Biochemist: The target is a LexA repressor DNA-binding domain-containing protein from an Afipia species, possibly just one domain of it: MNATARTVQFGLTPRQQECLDAIKAHIATHHCAPTRGELADALGLRSKGHVNLMLASLEARGWIKVQPNAARAIVVLSKTDDDLSPAVEAALQAHCERTGERRADIINDAVMLFLDGVAYDGDDL

The starting design is a 67-residue minibinder: SLQELFARFADFMADNFDDPFSEGELEDMFRRFMREKVGEPLSEEEEEALMEMMLNRFRAQMRRLNQ

In silico complex, binder last:
Amino acid sequence: MNATARTVQFGLTPRQQECLDAIKAHIATHHCAPTRGELADALGLRSKGHVNLMLASLEARGWIKVQPNAARAIVVLSKTDDDLSPAVEAALQAHCERTGERRADIINDAVMLFLDGVAYDGDDL
Amino acid sequence: SLQELFARFADFMADNFDDPFSEGELEDMFRRFMREKVGEPLSEEEEEALMEMMLNRFRAQMRRLNQ
Repeated sequence: MNATARTVQFGLTPRQQECLDAIKAHIATHHCAPTRGELADALGLRSKGHVNLMLASLEARGWIKVQPNAARAIVVLSKTDDDLSPAVEAALQAHCERTGERRADIINDAVMLFLDGVAYDGDDL
Repeated sequence: SLQELFARFADFMADNFDDPFSEGELEDMFRRFMREKVGEPLSEEEEEALMEMMLNRFRAQMRRLNQ
């Protein structure tokens, strides 16, 4: 198991969680991202301005990415969990800058190394 | 962390505004956010520097979202 145990919802309000769930549900059903209008309808909101502010919050927390100038450009970032402590984040950034390695590669390798170590140390000895 | 603080500020804006806001309103809202949700005293120089950085990031994000 490589899920983060530190936090599940970094400051998401129940309303923002509802927004994220609506985006996921729309993609699951229609195989494309909702428009701002479709999302407003799903959440009972009267304005696209409200939707944009909610999307700003979700994007700032790393749950989605929104491409400019496109109605269906909301991408859910659900599989990459990089909710690292500030100290770990700083060390990782410094390492990446020093070595040229990609952040995602380092995280993948560290998780795989830990899982391999747990499997061999805990059961076979 | 600055990333977490920015996300909390974006949440605060979403809770308090429905419409476009003026530059003066944005600065007032940041000062209110720091007072109400953070509560840590900063020197005037520290708060001004933090405000400039956070508002510039927020403006860039909203500009991108409004395109």

Where is the site?

Structural biologist: It centres on a helical stretch of the target from G49 to R61, with F10, Q16, R36, S47 and the K65 to N69 segment around it. The starting binder has no reliable placement. All structures and binding effects here are computed, and may be mistaken.

Biochemist: What does Q61V do, in the binder's third helix?

Structural biologist: It is expected to enhance affinity. The binder now settles into a defined position, with V61 against target A56. A nonpolar side chain probably suits that methyl group better than glutamine does. This becomes the parent, the design to beat.

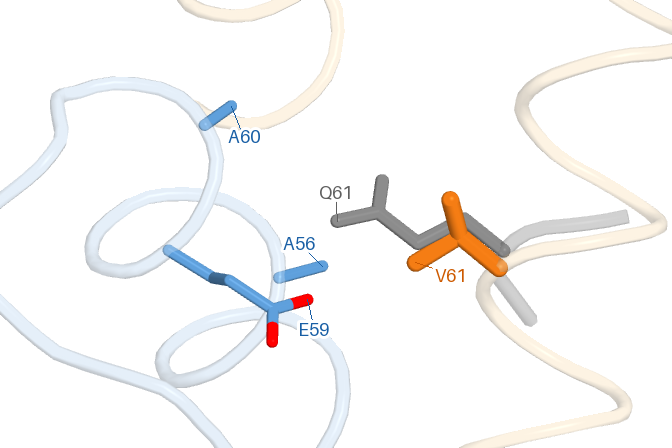
Q61V beside target A56, E59 and A60, with the old side chain gray, the new one orange and target residues blue. Only one of the repeated predictions is pictured each time, with dashes for its possible hydrogen bonds; the description keeps to bonds found in a majority of the models.

Biochemist: And Q3D/A10V/F17P together?

Structural biologist: The combination is predicted to be deleterious. In the parent, binder Q3 hydrogen-bonds to the backbone of target A60, binder A10 rests on target S57, and the binder's loop residue F17 grazes target H50 and L53. The variant cannot be placed reliably, and no single mutation can be blamed.

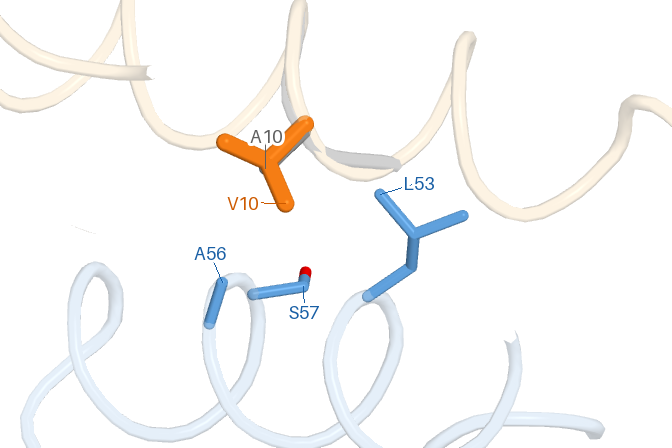
A10V overlaid on the parent's pose, with target L53, A56 and S57.

Biochemist: What about N16Q, in the first helix?

Structural biologist: That is expected to reduce affinity. Binder N16 has no lasting contact with the target, yet the docking becomes uncertain with glutamine. The contacts don't explain it.

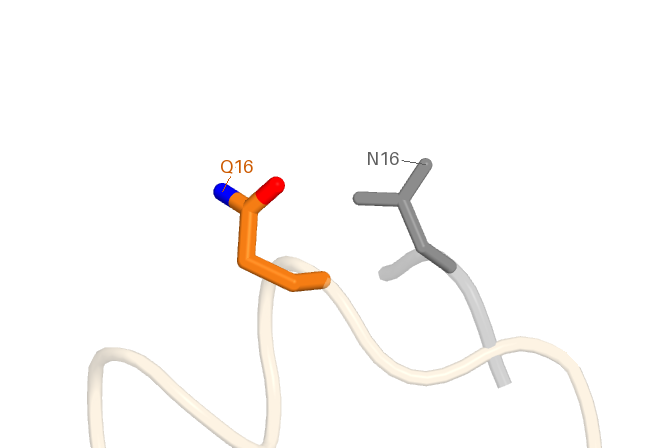
N16Q, with no target residue near enough to draw.

Biochemist: How does Q3D/V61L/L65I fare?

Structural biologist: This set is predicted to be beneficial, and becomes the parent. Binder residue 3 trades its hydrogen bond to target A60 for packing against target F10. Binder L61 reaches target E59 as well as A56. Binder I65 keeps leucine's backbone hydrogen bond to target R36 and its packing against N52, A56 and V66, and adds L55.

Elsewhere, binder D18 gains a backbone hydrogen bond to target S47, while binder A10 and F58 ease off target S57 and L53. Fuller packing along the third helix may help, but the credit can't be divided.

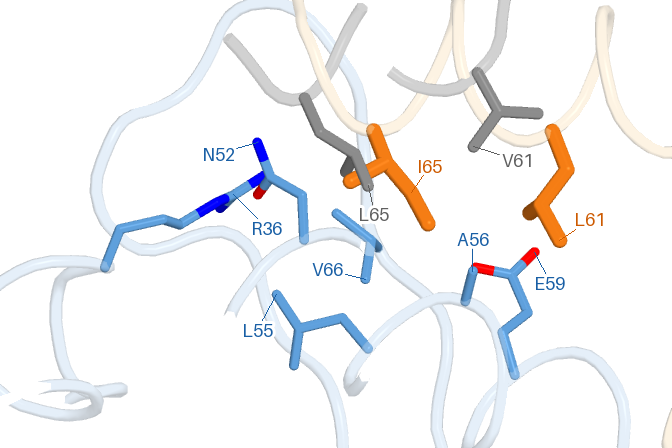
V61L and L65I among target R36, N52, L55, A56, E59 and V66.

Biochemist: What happens with D19V, in the loop after the first helix?

Structural biologist: It is expected to reduce affinity sharply. Binder D19 only brushes target S47, yet the valine variant has no dependable placement. So faint a contact hardly accounts for that.

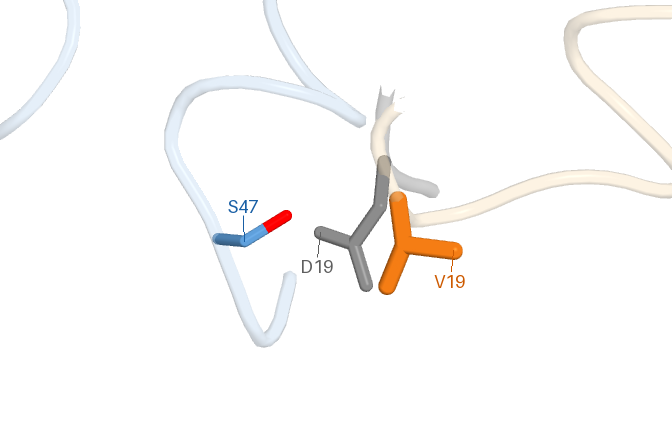
D19V near target S47.

Biochemist: D11E keeps the charge. What does it do?

Structural biologist: It is predicted to be strongly deleterious. Binder D11, in the first helix, hydrogen-bonds to target Q16 and S57 and forms a salt bridge with target R61. With glutamate, the binding mode becomes uncertain. The extra methylene probably carries the carboxylate past the spot where it can meet those partners together.

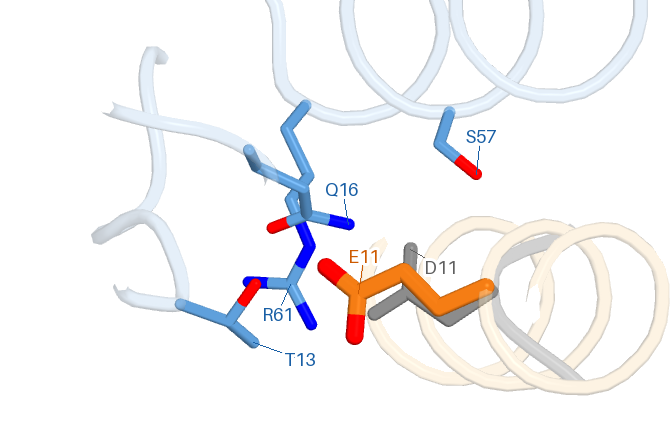
D11E overlaid on the parent's pose, with target T13, Q16, S57 and R61.

Biochemist: And its neighbour, with A10N?

Structural biologist: That too is expected to reduce affinity greatly. Binder A10 lightly touches target A56, S57 and A60, and asparagine leaves the docking unresolved. An amide may be costly to bury against this largely nonpolar patch.

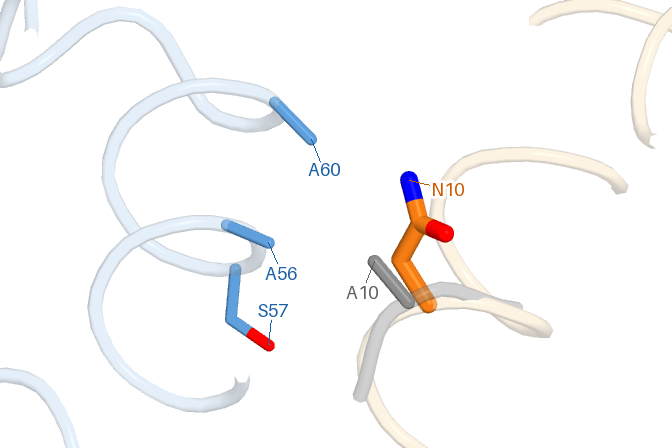
A10N overlaid on the parent's pose, with target A56, S57 and A60.

Biochemist: Back in the loop, what about D19T?

Structural biologist: The prediction is that it is deleterious. Instead of skimming target S47, the threonine lies against target G49 and L53. Meanwhile binder D18 loses its backbone hydrogen bond to target S47 and its contact with H50. The loop appears to shift, perhaps giving up more than it gains.

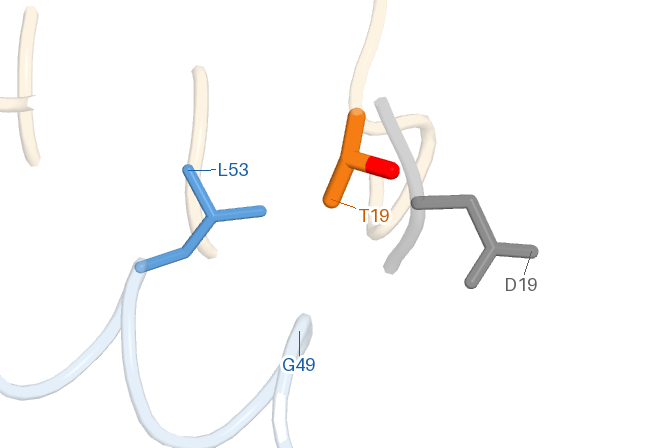
D19T with target G49 and L53, the old binder overlaid on the new pose.

Biochemist: What does A7Q do?

Structural biologist: This step is predicted to be highly deleterious. Binder A7 sits against target A60 and R61, and the glutamine variant finds no clear position. There is probably too little room for a long polar side chain where the helices meet.

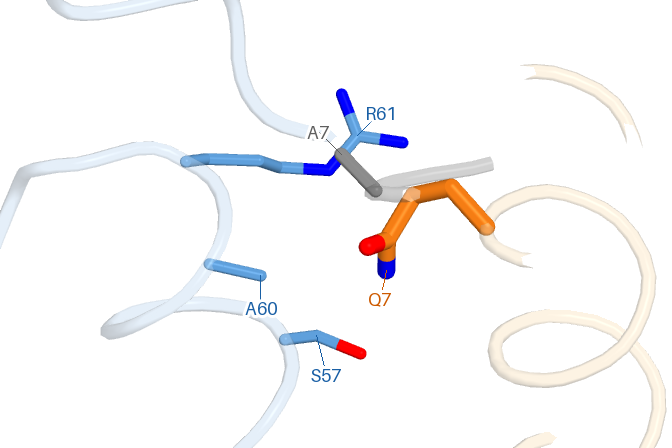
A7Q facing target S57, A60 and R61.

Biochemist: And F6N, one residue earlier?

Structural biologist: It is expected to reduce affinity severely. Binder F6 covers target A60, and with asparagine the placement is no longer trustworthy. A small amide cannot supply the ring's hydrophobic surface, which may also support the binder's own fold.

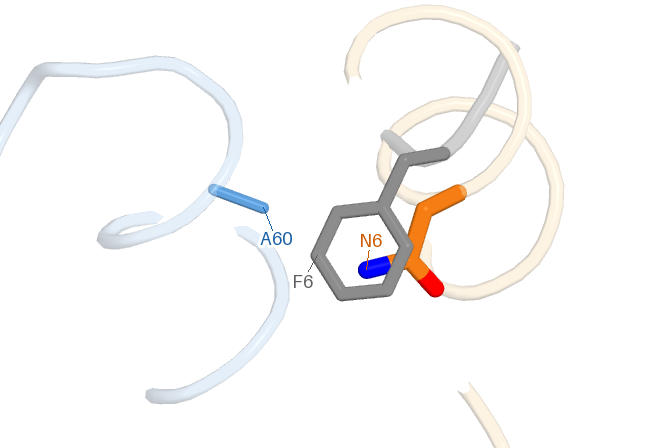
F6N next to target A60.

Biochemist: How about E4Y, near the binder's N-terminus?

Structural biologist: This one is expected to enhance affinity, and is carried forward. Both glutamate and tyrosine lie against target F10, so the partner is unchanged. A less polar side chain is plausibly a better match for that phenyl ring than a charged one.

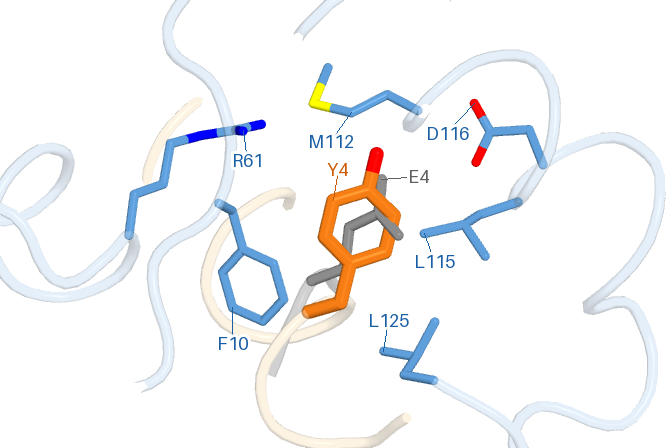
E4Y with target F10, R61, M112, L115, D116 and L125.

Biochemist: What about A10V on its own?

Structural biologist: It is predicted to be beneficial, and joins the parent. Alanine here has a backbone hydrogen bond to target S57, whereas valine nestles against target A56, S57 and A60. Binder F58 also regains its contact with target L53. Valine seems to fill the space without asparagine's polarity. Its earlier failure came with other mutations and a different parent, so a losing combination can contain a useful change.

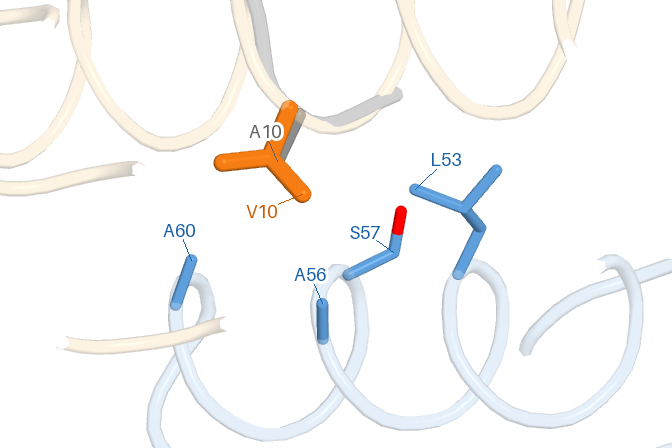
A10V with target L53, A56, S57 and A60.

Biochemist: What does D19V do in this parent?

Structural biologist: Now it is predicted to be neutral, so aspartate stays. Binder D19 rests on target G49, while valine makes no persistent contact. The earlier large penalty evidently depends on the background; perhaps the interface now relies less on this loop.

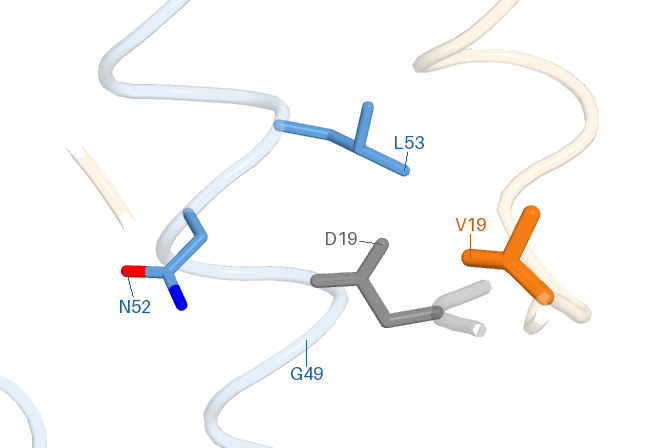
D19V near target G49, N52 and L53.

Biochemist: And Y4L?

Structural biologist: Affinity is expected to stay about the same, and tyrosine remains. Leucine meets target F10 just as tyrosine does, suggesting that hydrophobic surface matters more here than an aromatic ring.

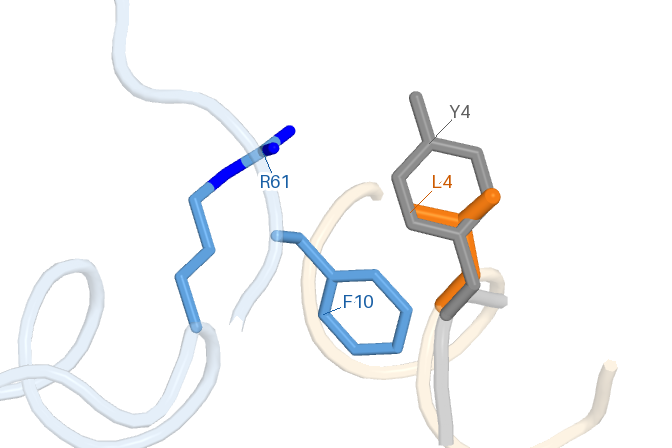
Y4L beside target F10 and R61.

Biochemist: What happens with A7G?

Structural biologist: It is expected to reduce affinity substantially. Alanine presses against target A60, but glycine only grazes A60 and R61, and binder D3 loses contact with target F10. Removing the methyl probably leaves a gap and loosens the helix. Given the glutamine result, this position seems closely sized for alanine.

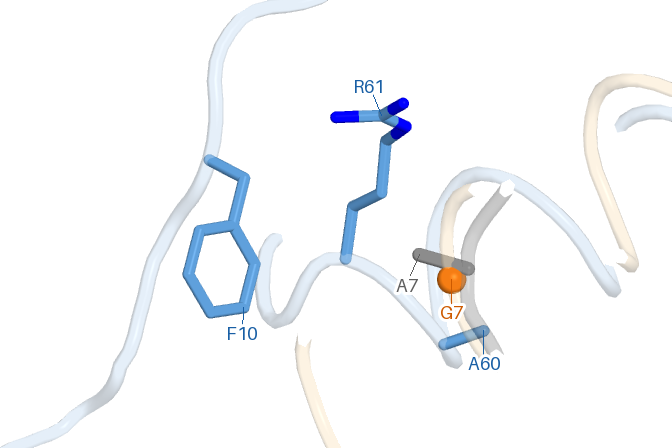
A7G with target F10, A60 and R61.

Biochemist: In the third helix, what does R64F do?

Structural biologist: It is predicted to be deleterious. Binder R64 forms a salt bridge with target E59, hydrogen-bonds to the backbone of V66 and leans on P68, though it also lies near the positive charge of target K65. Phenylalanine keeps only the P68 contact. A bulky hydrophobic ring may fit poorly among these polar groups.

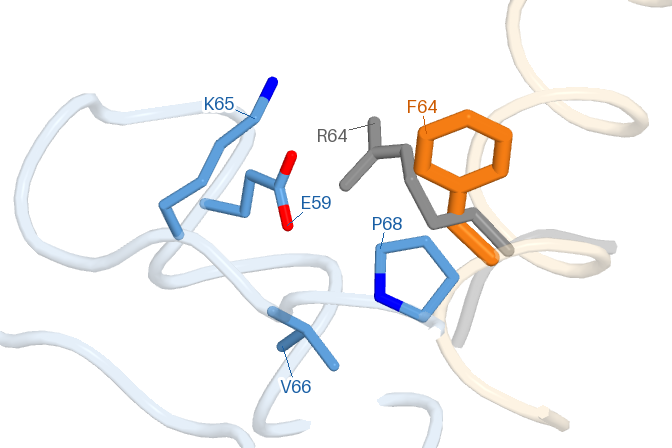
R64F with target E59, K65, V66 and P68.

Biochemist: How does N16Q behave in this background?

Structural biologist: Here it is predicted to be neutral, and is not kept. Neither side chain engages the target consistently, so the earlier penalty is unlikely to reflect a direct interaction.

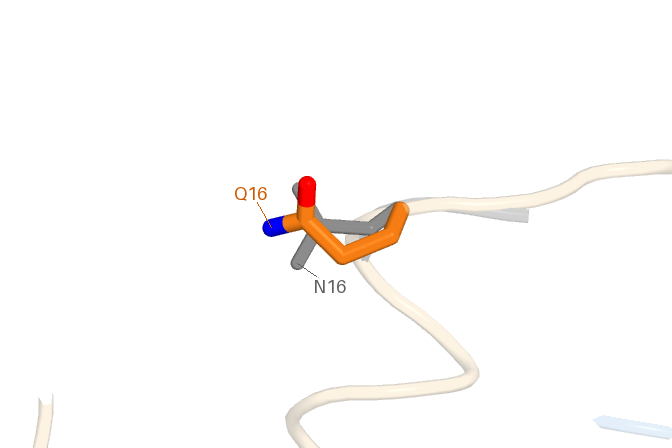
N16Q on the current parent, with no target residue within drawing range.

Biochemist: And R64T?

Structural biologist: It is expected to leave affinity essentially unchanged, so arginine stays. Like phenylalanine, threonine retains only the contact with target P68. Losing the salt bridge therefore cannot by itself explain R64F, and the ring's size or hydrophobicity is the likelier problem. Arginine's attraction to target E59 may be partly offset by repulsion from K65.

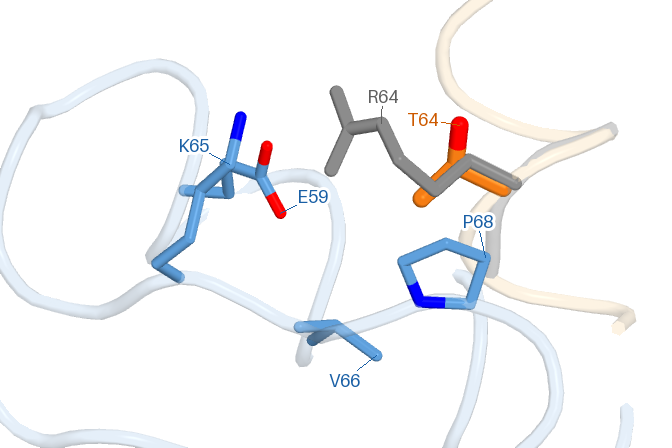
R64T with target E59, K65, V66 and P68.

Biochemist: What about Q67Y, at the binder's C-terminus?

Structural biologist: That is predicted to be neutral, and the parent stands. Glutamine lies against target P68, while tyrosine just brushes target R36. This end of the chain probably contributes little with either residue.

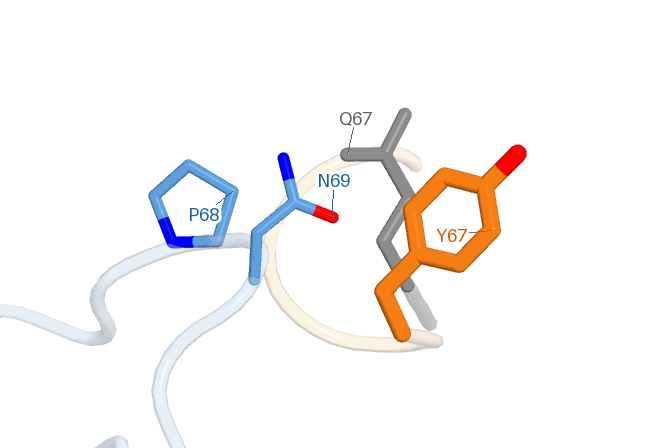
Q67Y near target P68 and N69.

Biochemist: Which design comes out best overall?

Structural biologist: The one carrying Q3D/E4Y/A10V/Q61L/L65I. It is predicted to bind far better than the start, with a confidently modelled interface: SLDYLFARFVDFMADNFDDPFSEGELEDMFRRFMREKVGEPLSEEEEEALMEMMLNRFRALMRRINQ

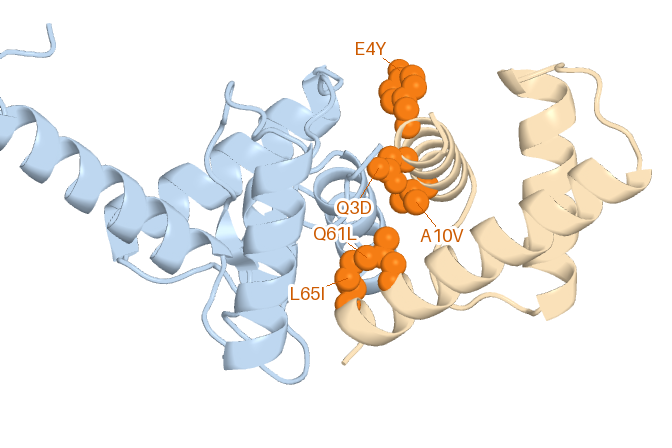
The whole final complex, with the target pale blue, the binder pale orange and side chains that differ from the start as orange spheres.

Biochemist: So what does this target want from a binder?

Structural biologist: The predictions favor a close, mostly nonpolar fit of the binder's first and third helices against the target's N52 to R61 stretch. In the first helix, that means F6 and a small A7 against target A60, V10 across target A56, S57 and A60, and tyrosine or leucine at position 4 against target F10. The polar anchor is binder D11, whose short carboxylate side chain meets target Q16, S57 and R61.

In the third helix, they favor an aliphatic residue at binder position 61 over target A56. Binder L61 and I65 work as part of a set, though neither is tested alone, and binder F58 and M62 cover target L53. Binder positions 16, 19, 64 and 67 each tolerate a substitution in the final design, though 16 and 19 are sensitive in earlier parents.

The changes predicted to be worth avoiding are asparagine at binder position 6 or 10, glutamine or glycine at 7, phenylalanine at 64, and lengthening D11 to glutamate, even though that preserves the charge.